A tyrosine sat on a strand in the middle of our site, with lysine-rich loops and a helix bearing an arginine nearby. It belonged to the target, an mRNA interferase from Bacillota, and facing it was a helical minibinder of 84 residues. Every structure and binding effect here was inferred by computation, and none was observed in an experiment.

The target sequence: MLRNNWSYRRGDIYLADLGEHRGHIQGGIRPVINIQNNSGSFFGPTLIVVPLTTELKKLKQPTHYVLNKQHGLNEPSMSVAEQIVTINKGQIIKYLGRTSQKHMQRIDESIRASLHLDPEDPFPIPECVEFP

The starting binder: NEVLKRVLWVLENFGKMSDDERAFRTFQVAFDLQEEYGSIEEYKELVELMDEFGEDLQDTRYGGEEILYELIDKAIPIVKKHLQ

Predicted structure:
Amino acid sequence: MLRNNWSYRRGDIYLADLGEHRGHIQGGIRPVINIQNNSGSFFGPTLIVVPLTTELKKLKQPTHYVLNKQHGLNEPSMSVAEQIVTINKGQIIKYLGRTSQKHMQRIDESIRASLHLDPEDPFPIPECVEFP
Amino acid sequence: NEVLKRVLWVLENFGKMSDDERAFRTFQVAFDLQEEYGSIEEYKELVELMDEFGEDLQDTRYGGEEILYELIDKAIPIVKKHLQ
């Protein structure tokens, strides 16, 4: 489907085969967003991606962001940054489109929340629930 | 036309919905509105307003829902005008 000299870039949306669902880990054939830097995307055999789902649940989780633009998607789709995964480029079925810089900034926010990349935890667990 | 009626229904019933239902219905009608009317200048204000509504829905996760209802109050008369 892709040209032999395809240039993979951060923000690309691909349809990819993630393999079997493994418990709560997303699987199956679904859209993914490439979040890997452009150098790694261009030269390496793999991509680091965030899967998309059409199940728009738990919107209040800061690791979720709904892409409300087409970008080659047929329905509103939610990125699930807590499920960052590495895929081989051979798992890519086709190119769907490229998200906007605006939407990548929102996805970046969700990734930072998921990986605790900010200096302080903006989403602490409730004080009344911690125990040994 | 049918998309516009669905948009109006979501706006008028938003307060009665759960968080998951709000997400599901809001983003679907906003997506459909952009798909059908996004290139039509007459509908530009409504399309942009519904896009803003969806973004604000995600931005008010921990409170501040007042902005959502302000946008609803602004959007309802615009939708009704297009349905006339």

That tyrosine was Tyr65. The binder's third helix met it with Glu55 and Gln58, and set acidic side chains against the target's Lys69, Lys102 and Arg106. The binder's second helix laid Phe27 and Phe31 across the target's loops, both touching Pro76. This design was our first lead, and each mutant was made from, and compared with, whichever lead was current.

## Mutant 1: F27P and A30L

The F27P and A30L variant was predicted to bind far less tightly than the current lead. No reliable bound structure emerged. The binder's Phe27 had covered the target's Leu56, Leu59, Val66, Asn68 and Pro76, so proline probably cost a hydrophobic anchor while straining the helix. Leucine might also have crowded the target's Asn68, which Ala30 had only grazed.

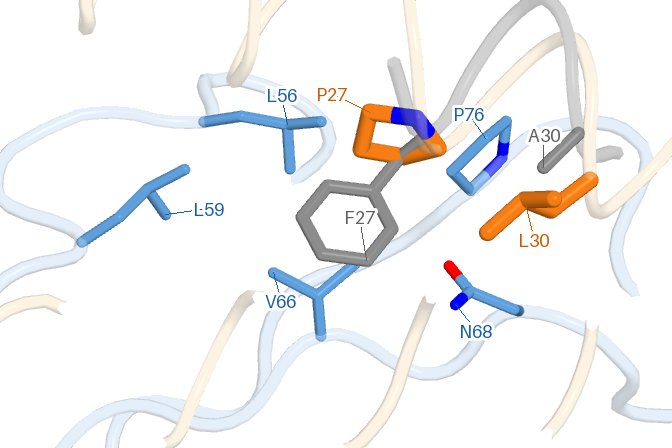
F27P and A30L beside target Leu56, Leu59, Val66 and Pro76, with old side chains gray, new ones orange and target residues blue. Dashes in these pictures mark polar contacts in a single prediction; the text follows the consensus of the predictions, so the two can differ.

## Mutant 2: Q58K

With Q58K, the binder's modelled hold on the target was weaker. Lysine kept glutamine's hydrogen bond to the target's Val66 backbone and added one to Asn68, while leaving Leu59. Nearby, the binder's Glu55 lost contact with target Tyr65. A longer, positively charged side chain may have unsettled its neighbours on this already basic surface.

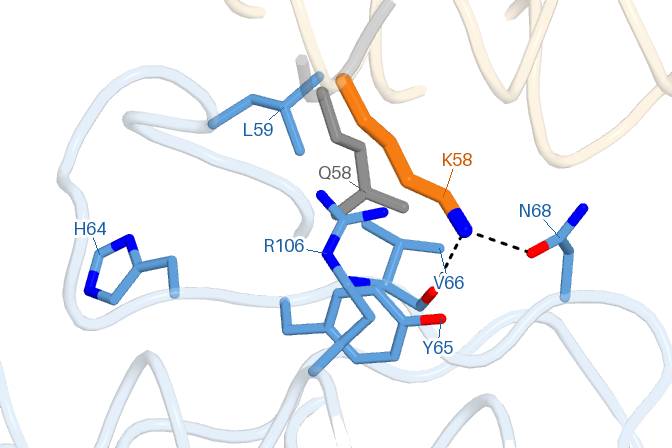
Q58K beside target Leu59, Tyr65, Val66 and Asn68.

## Mutant 3: E55Q and Q58F

Placed in the current lead, E55Q and Q58F seemed strongly unfavorable to predicted binding, and the binder could not be positioned with confidence. Glutamine lacked the charge for Glu55's salt bridge to target Arg106, and a phenyl ring could not hydrogen bond to the target's Val66 backbone. Either loss might have mattered.

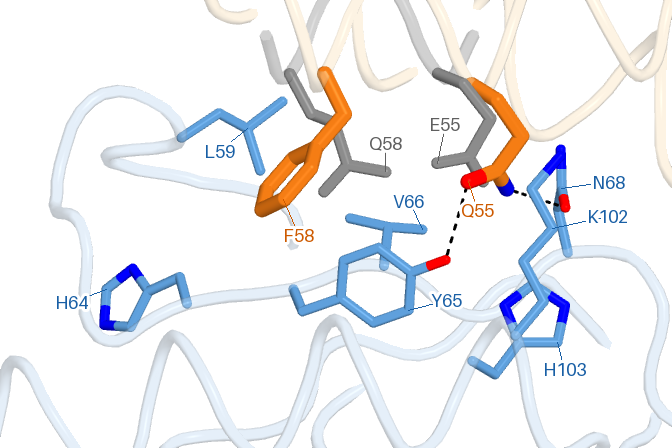
Q58F and E55Q beside target Tyr65, Val66 and Lys102.

## Mutant 4: E55M and Y62K

For E55M with Y62K, the model returned impaired binding. Methionine lay against the target's Lys102, His103 and Arg106, but gave up glutamate's hydrogen bond to Tyr65 and salt bridge to Arg106. The binder's Lys62 found no lasting partner, whereas tyrosine had touched target Phe123. The added packing apparently did not repay these losses.

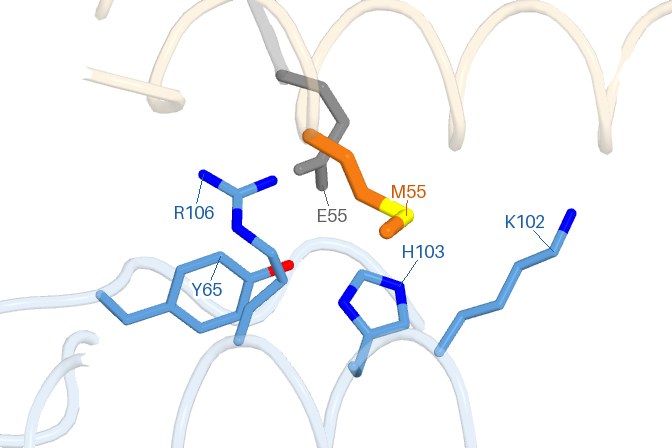
E55M beside target Tyr65, Lys102, His103 and Arg106.

## Mutant 5: F31W and E52Q

Computed affinity after F31W and E52Q turned out higher, and this mutant became the current lead. Tryptophan kept phenylalanine's contacts with the target's Lys69, Asn74, Glu75 and Pro76, and exchanged Gln70 for Asn68 and Leu73. Its broader ring plausibly fitted that loop better. Binder position 52 had no steady contact before or after, though Glu55 nearby gained a salt bridge to target Lys102, so we could not credit tryptophan alone.

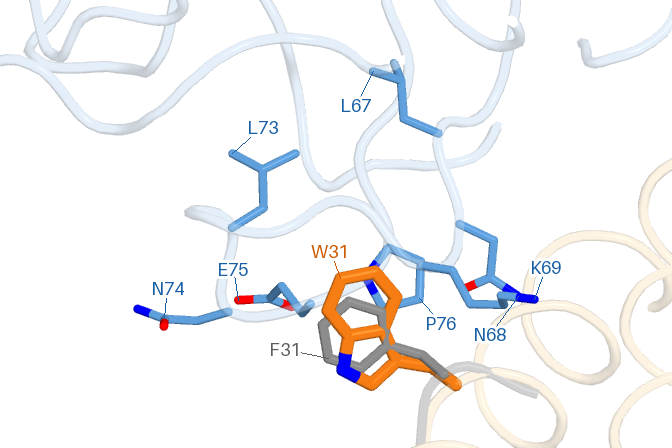
F31W beside target Asn68, Lys69, Leu73 and Pro76.

## Mutant 6: W31Y

The W31Y variant was expected to bind less tightly than the current lead. Tyrosine made a hydrogen bond to the target's Leu73 backbone and still rested on Asn74 and Pro76, but no longer covered Asn68, Lys69 or Glu75. This single change suggested that broad coverage of the loop was worth more than an extra hydrogen bond.

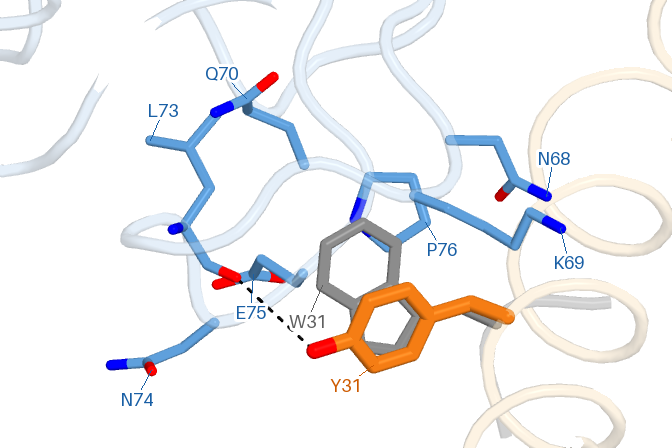
W31Y beside target Leu73, Asn74, Glu75 and Pro76.

## Mutant 7: D20S

In the D20S variant, the binder's predicted grip loosened. Aspartate had leaned on the target's Lys57 and hydrogen bonded to the backbone of Lys58, and serine did neither. It was probably too short to reach, and it offered no negative charge to this run of lysines.

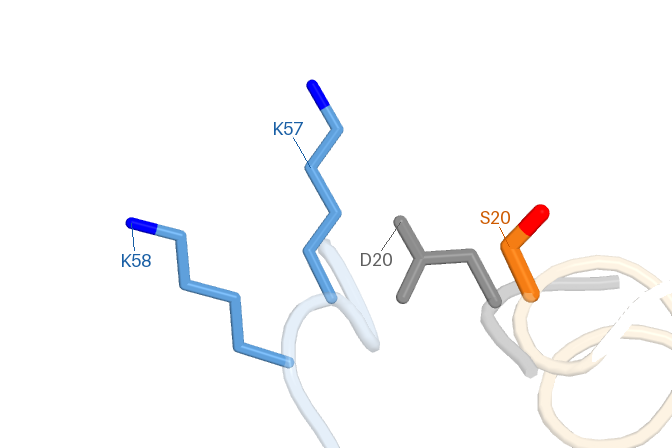
D20S beside target Lys57 and Lys58.

## Mutant 8: D20G and Q34D

D20G and Q34D together appeared unfavorable to binding in the model. Glycine, like serine, let go of the target's Lys57 and Lys58. The binder's new Asp34 formed a salt bridge with target Lys69, but its Asp51 lost the bridge to that same lysine. One charge pair had seemingly just replaced another.

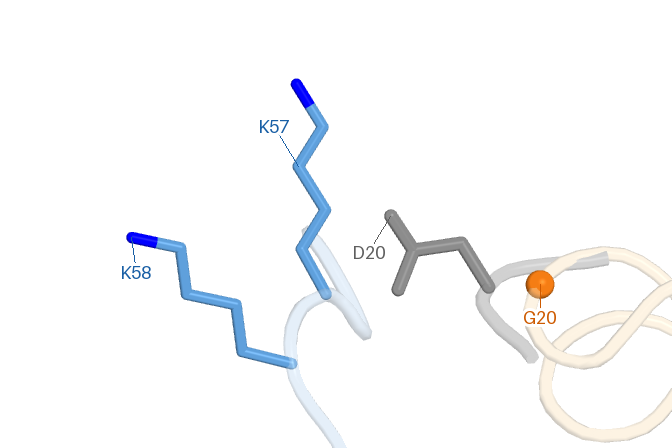
D20G beside target Lys57 and Lys58.

## Mutant 9: D19F and Q58N

The prediction for D19F with Q58N was poorer binding. Phenylalanine touched the target's Leu59 and Lys60 but forfeited aspartate's salt bridge to Lys60. Asparagine kept the hydrogen bond to target Val66, with less packing around it. Meanwhile the binder's Ala23 and Phe27 came off Leu59, perhaps displaced by the new ring, although this pair alone could not tell us which change was costly.

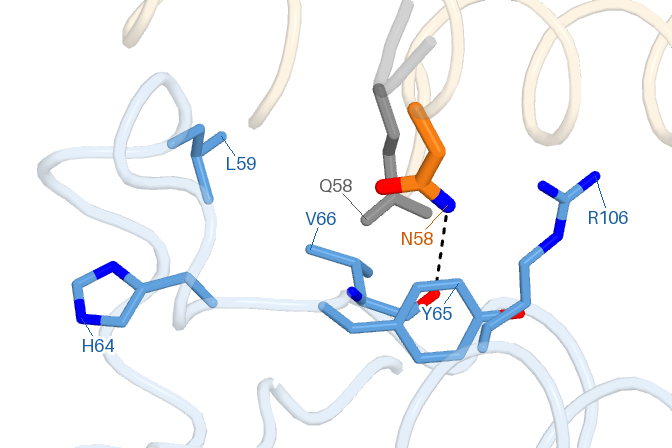
Q58N beside target Leu59, Tyr65 and Val66.

## Mutant 10: Q58N and V79A

Following Q58N and V79A, predicted affinity came out higher, and both changes passed into the current lead. The binder's Asn58 again held the target's Tyr65 and the Val66 backbone, while giving up Leu59. Position 79, on the binder's fourth helix, had no steady target contact either way. The contacts did not explain the gain, but the result pointed to D19F as the likelier liability in the previous mutant.

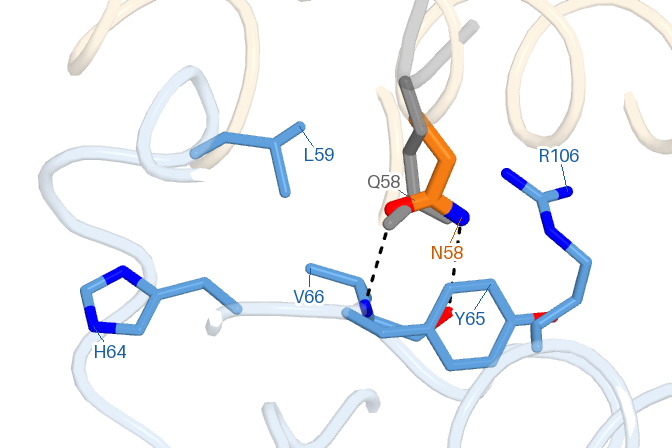
Q58N beside target His64, Tyr65, Val66 and Arg106.

## Mutant 11: W31F and N58Q

The variant carrying W31F and N58Q was predicted to bind less tightly than the current lead. Both changes restored starting residues. Glutamine regained the target's Leu59, while phenylalanine fell short of Asn68, Lys69 and Leu73. As with tyrosine, the smaller ring covered less of the loop, a likely contributor to the decline.

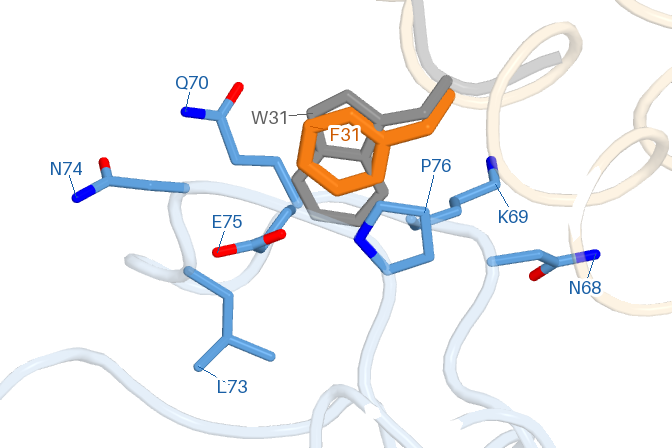
W31F beside target Asn68, Lys69, Leu73 and Pro76.

## Mutant 12: D51E and N58D

With D51E and N58D, the computed hold on the target was much weaker, and there was no trustworthy pose to inspect. Aspartate matched asparagine in size but lacked its amide hydrogen bond donor, which the target's Val66 backbone may have needed. Lengthening the binder's Asp51 could also have disturbed its salt bridge to target Lys69.

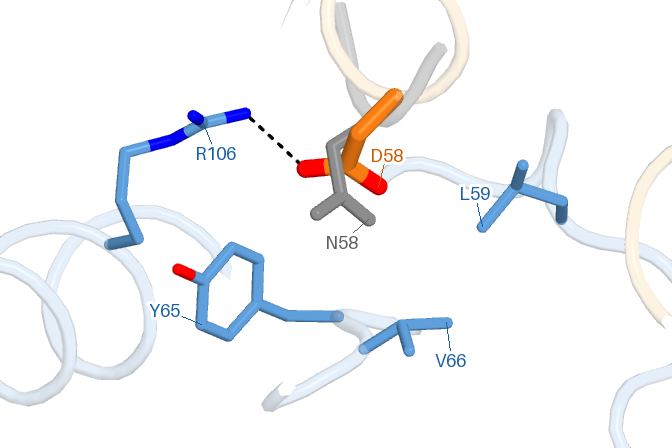
N58D beside target Leu59, Tyr65, Val66 and Arg106.

## Mutant 13: A30Y and T60Y

Added to the current lead, A30Y and T60Y seemed to work against modelled binding. Both rings found partners, the binder's Tyr30 on target Asn68 and its Tyr60 on target Pro62 and Phe123. However, salt bridges from binder Asp51 to target Lys69 and from binder Glu65 to target Lys60 disappeared, even as the binder's Glu35 picked up Lys69. The extra bulk may have shifted well-placed charge pairs.

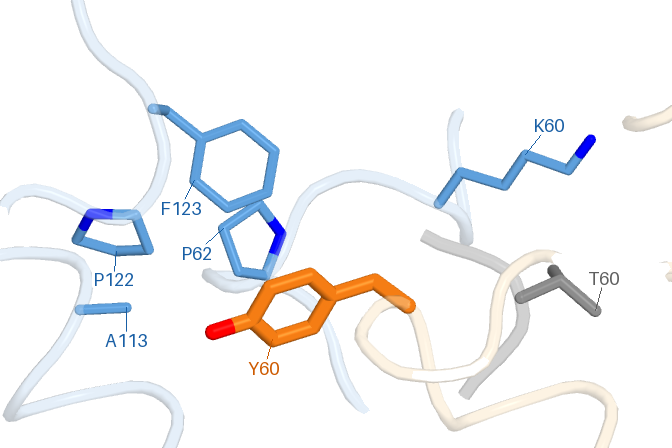
T60Y beside target Lys60, Pro62 and Phe123, with the old binder laid onto the new pose.

## Mutant 14: W31Q and N58I

For W31Q with N58I, the model reported severely impaired binding and settled on no dependable arrangement. Glutamine could hardly match tryptophan's flat surface against the target loop, and isoleucine had no polar group for the target's Val66 backbone. Probably two anchors went at once.

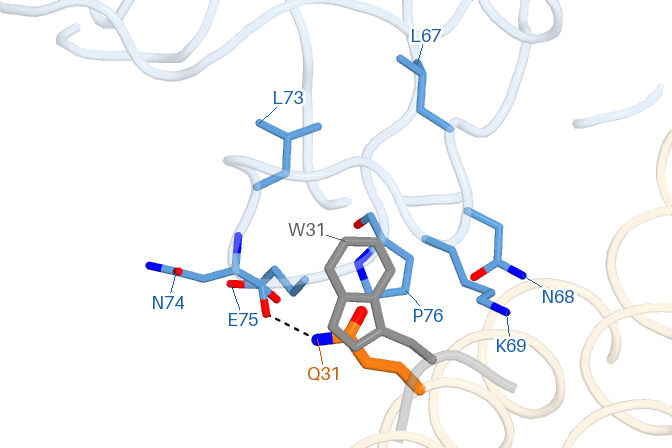
W31Q beside target Asn68, Lys69, Leu73 and Pro76.

## Mutant 15: D19Y and Q34W

Predicted affinity after D19Y and Q34W turned out far lower. Tyrosine touched the target's Leu59 and Lys60 without aspartate's salt bridge, and tryptophan lay on the target's Lys69 and His71. The binder's Phe27 lost target Leu56 and Leu59. This echoed the D19F mutant, suggesting that a ring at position 19 disrupted existing packing, though Q34W may have added to the damage.

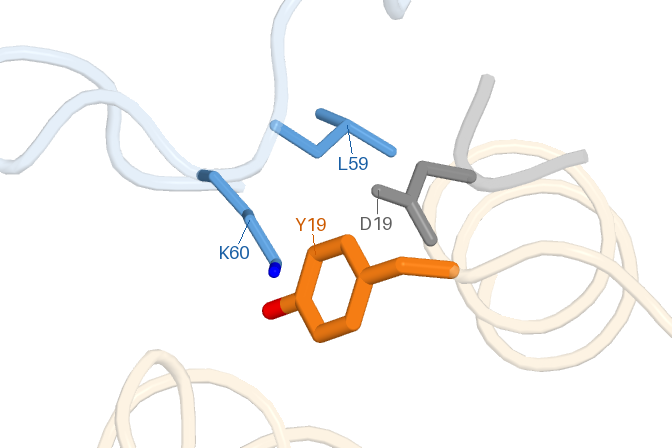
D19Y beside target Leu59 and Lys60.

## Mutant 16: Q28H

The Q28H variant was expected to bind more tightly than the current lead, and it took over. Glutamine had only brushed the target's Glu75 and Pro76, whereas histidine settled onto Pro76. Aromatic rings often stack well against proline, and that plausibly outweighed the contacts lost between binder Ala23 and target Leu59, and between binder Tyr62 and target Phe123.

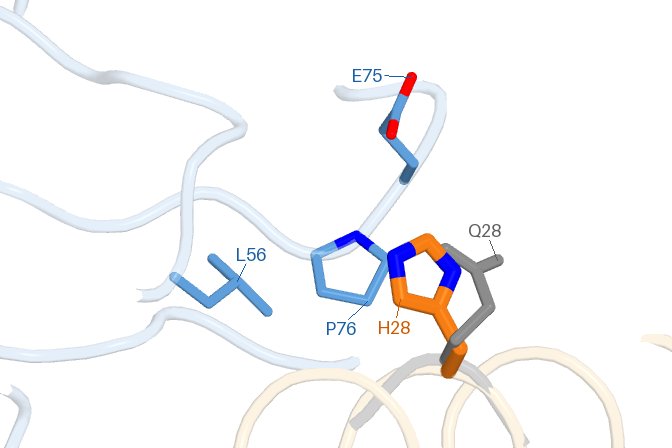
Q28H beside target Leu56, Glu75 and Pro76.

## The resulting design

That mutant was the best overall. It carried Q28H, F31W, E52Q, Q58N and V79A, and was predicted to bind far better than the starting design.

Its sequence: NEVLKRVLWVLENFGKMSDDERAFRTFHVAWDLQEEYGSIEEYKELVELMDQFGEDLNDTRYGGEEILYELIDKAIPIAKKHLQ

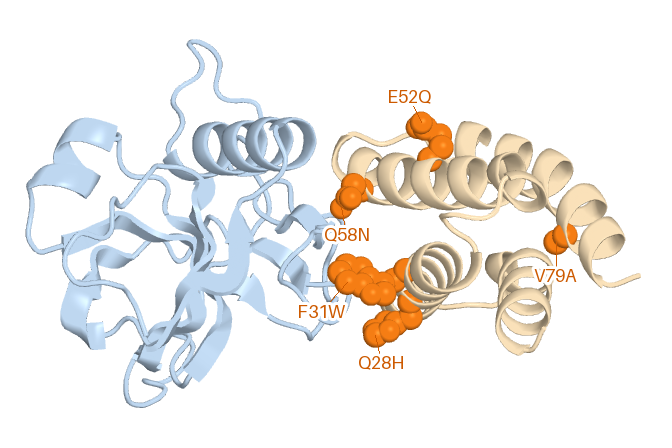
The whole final complex, with the target pale blue, the binder pale orange and side chains that differ from the start as orange spheres.

So what did this target want? On the binder's second helix, the predictions favored rings in particular places: Phe27 over the target's Leu56, Leu59 and Val66, His28 against its Pro76, and Trp31 across its loop from Asn68 to Pro76. On the third helix, they favored a neutral amide at position 58 to hydrogen bond with the target's Val66 backbone, with asparagine in the best design.

Around that core, they favored keeping acidic side chains opposite the target's basic ones: binder Asp19 at Lys60, Asp20 at Lys57 and the Lys58 backbone, Asp51 at Lys69, and Glu55 among Tyr65, Lys102 and Arg106.

They disfavored smaller side chains at binder positions 20 and 31, and lysine at 58. On the less certain evidence of paired changes, they also disfavored proline at 27, acidic or hydrophobic residues at 58, rings at 19, and extra bulk at 30 and 60. A new contact seldom improved predicted binding when it came at the price of an established salt bridge or hydrogen bond.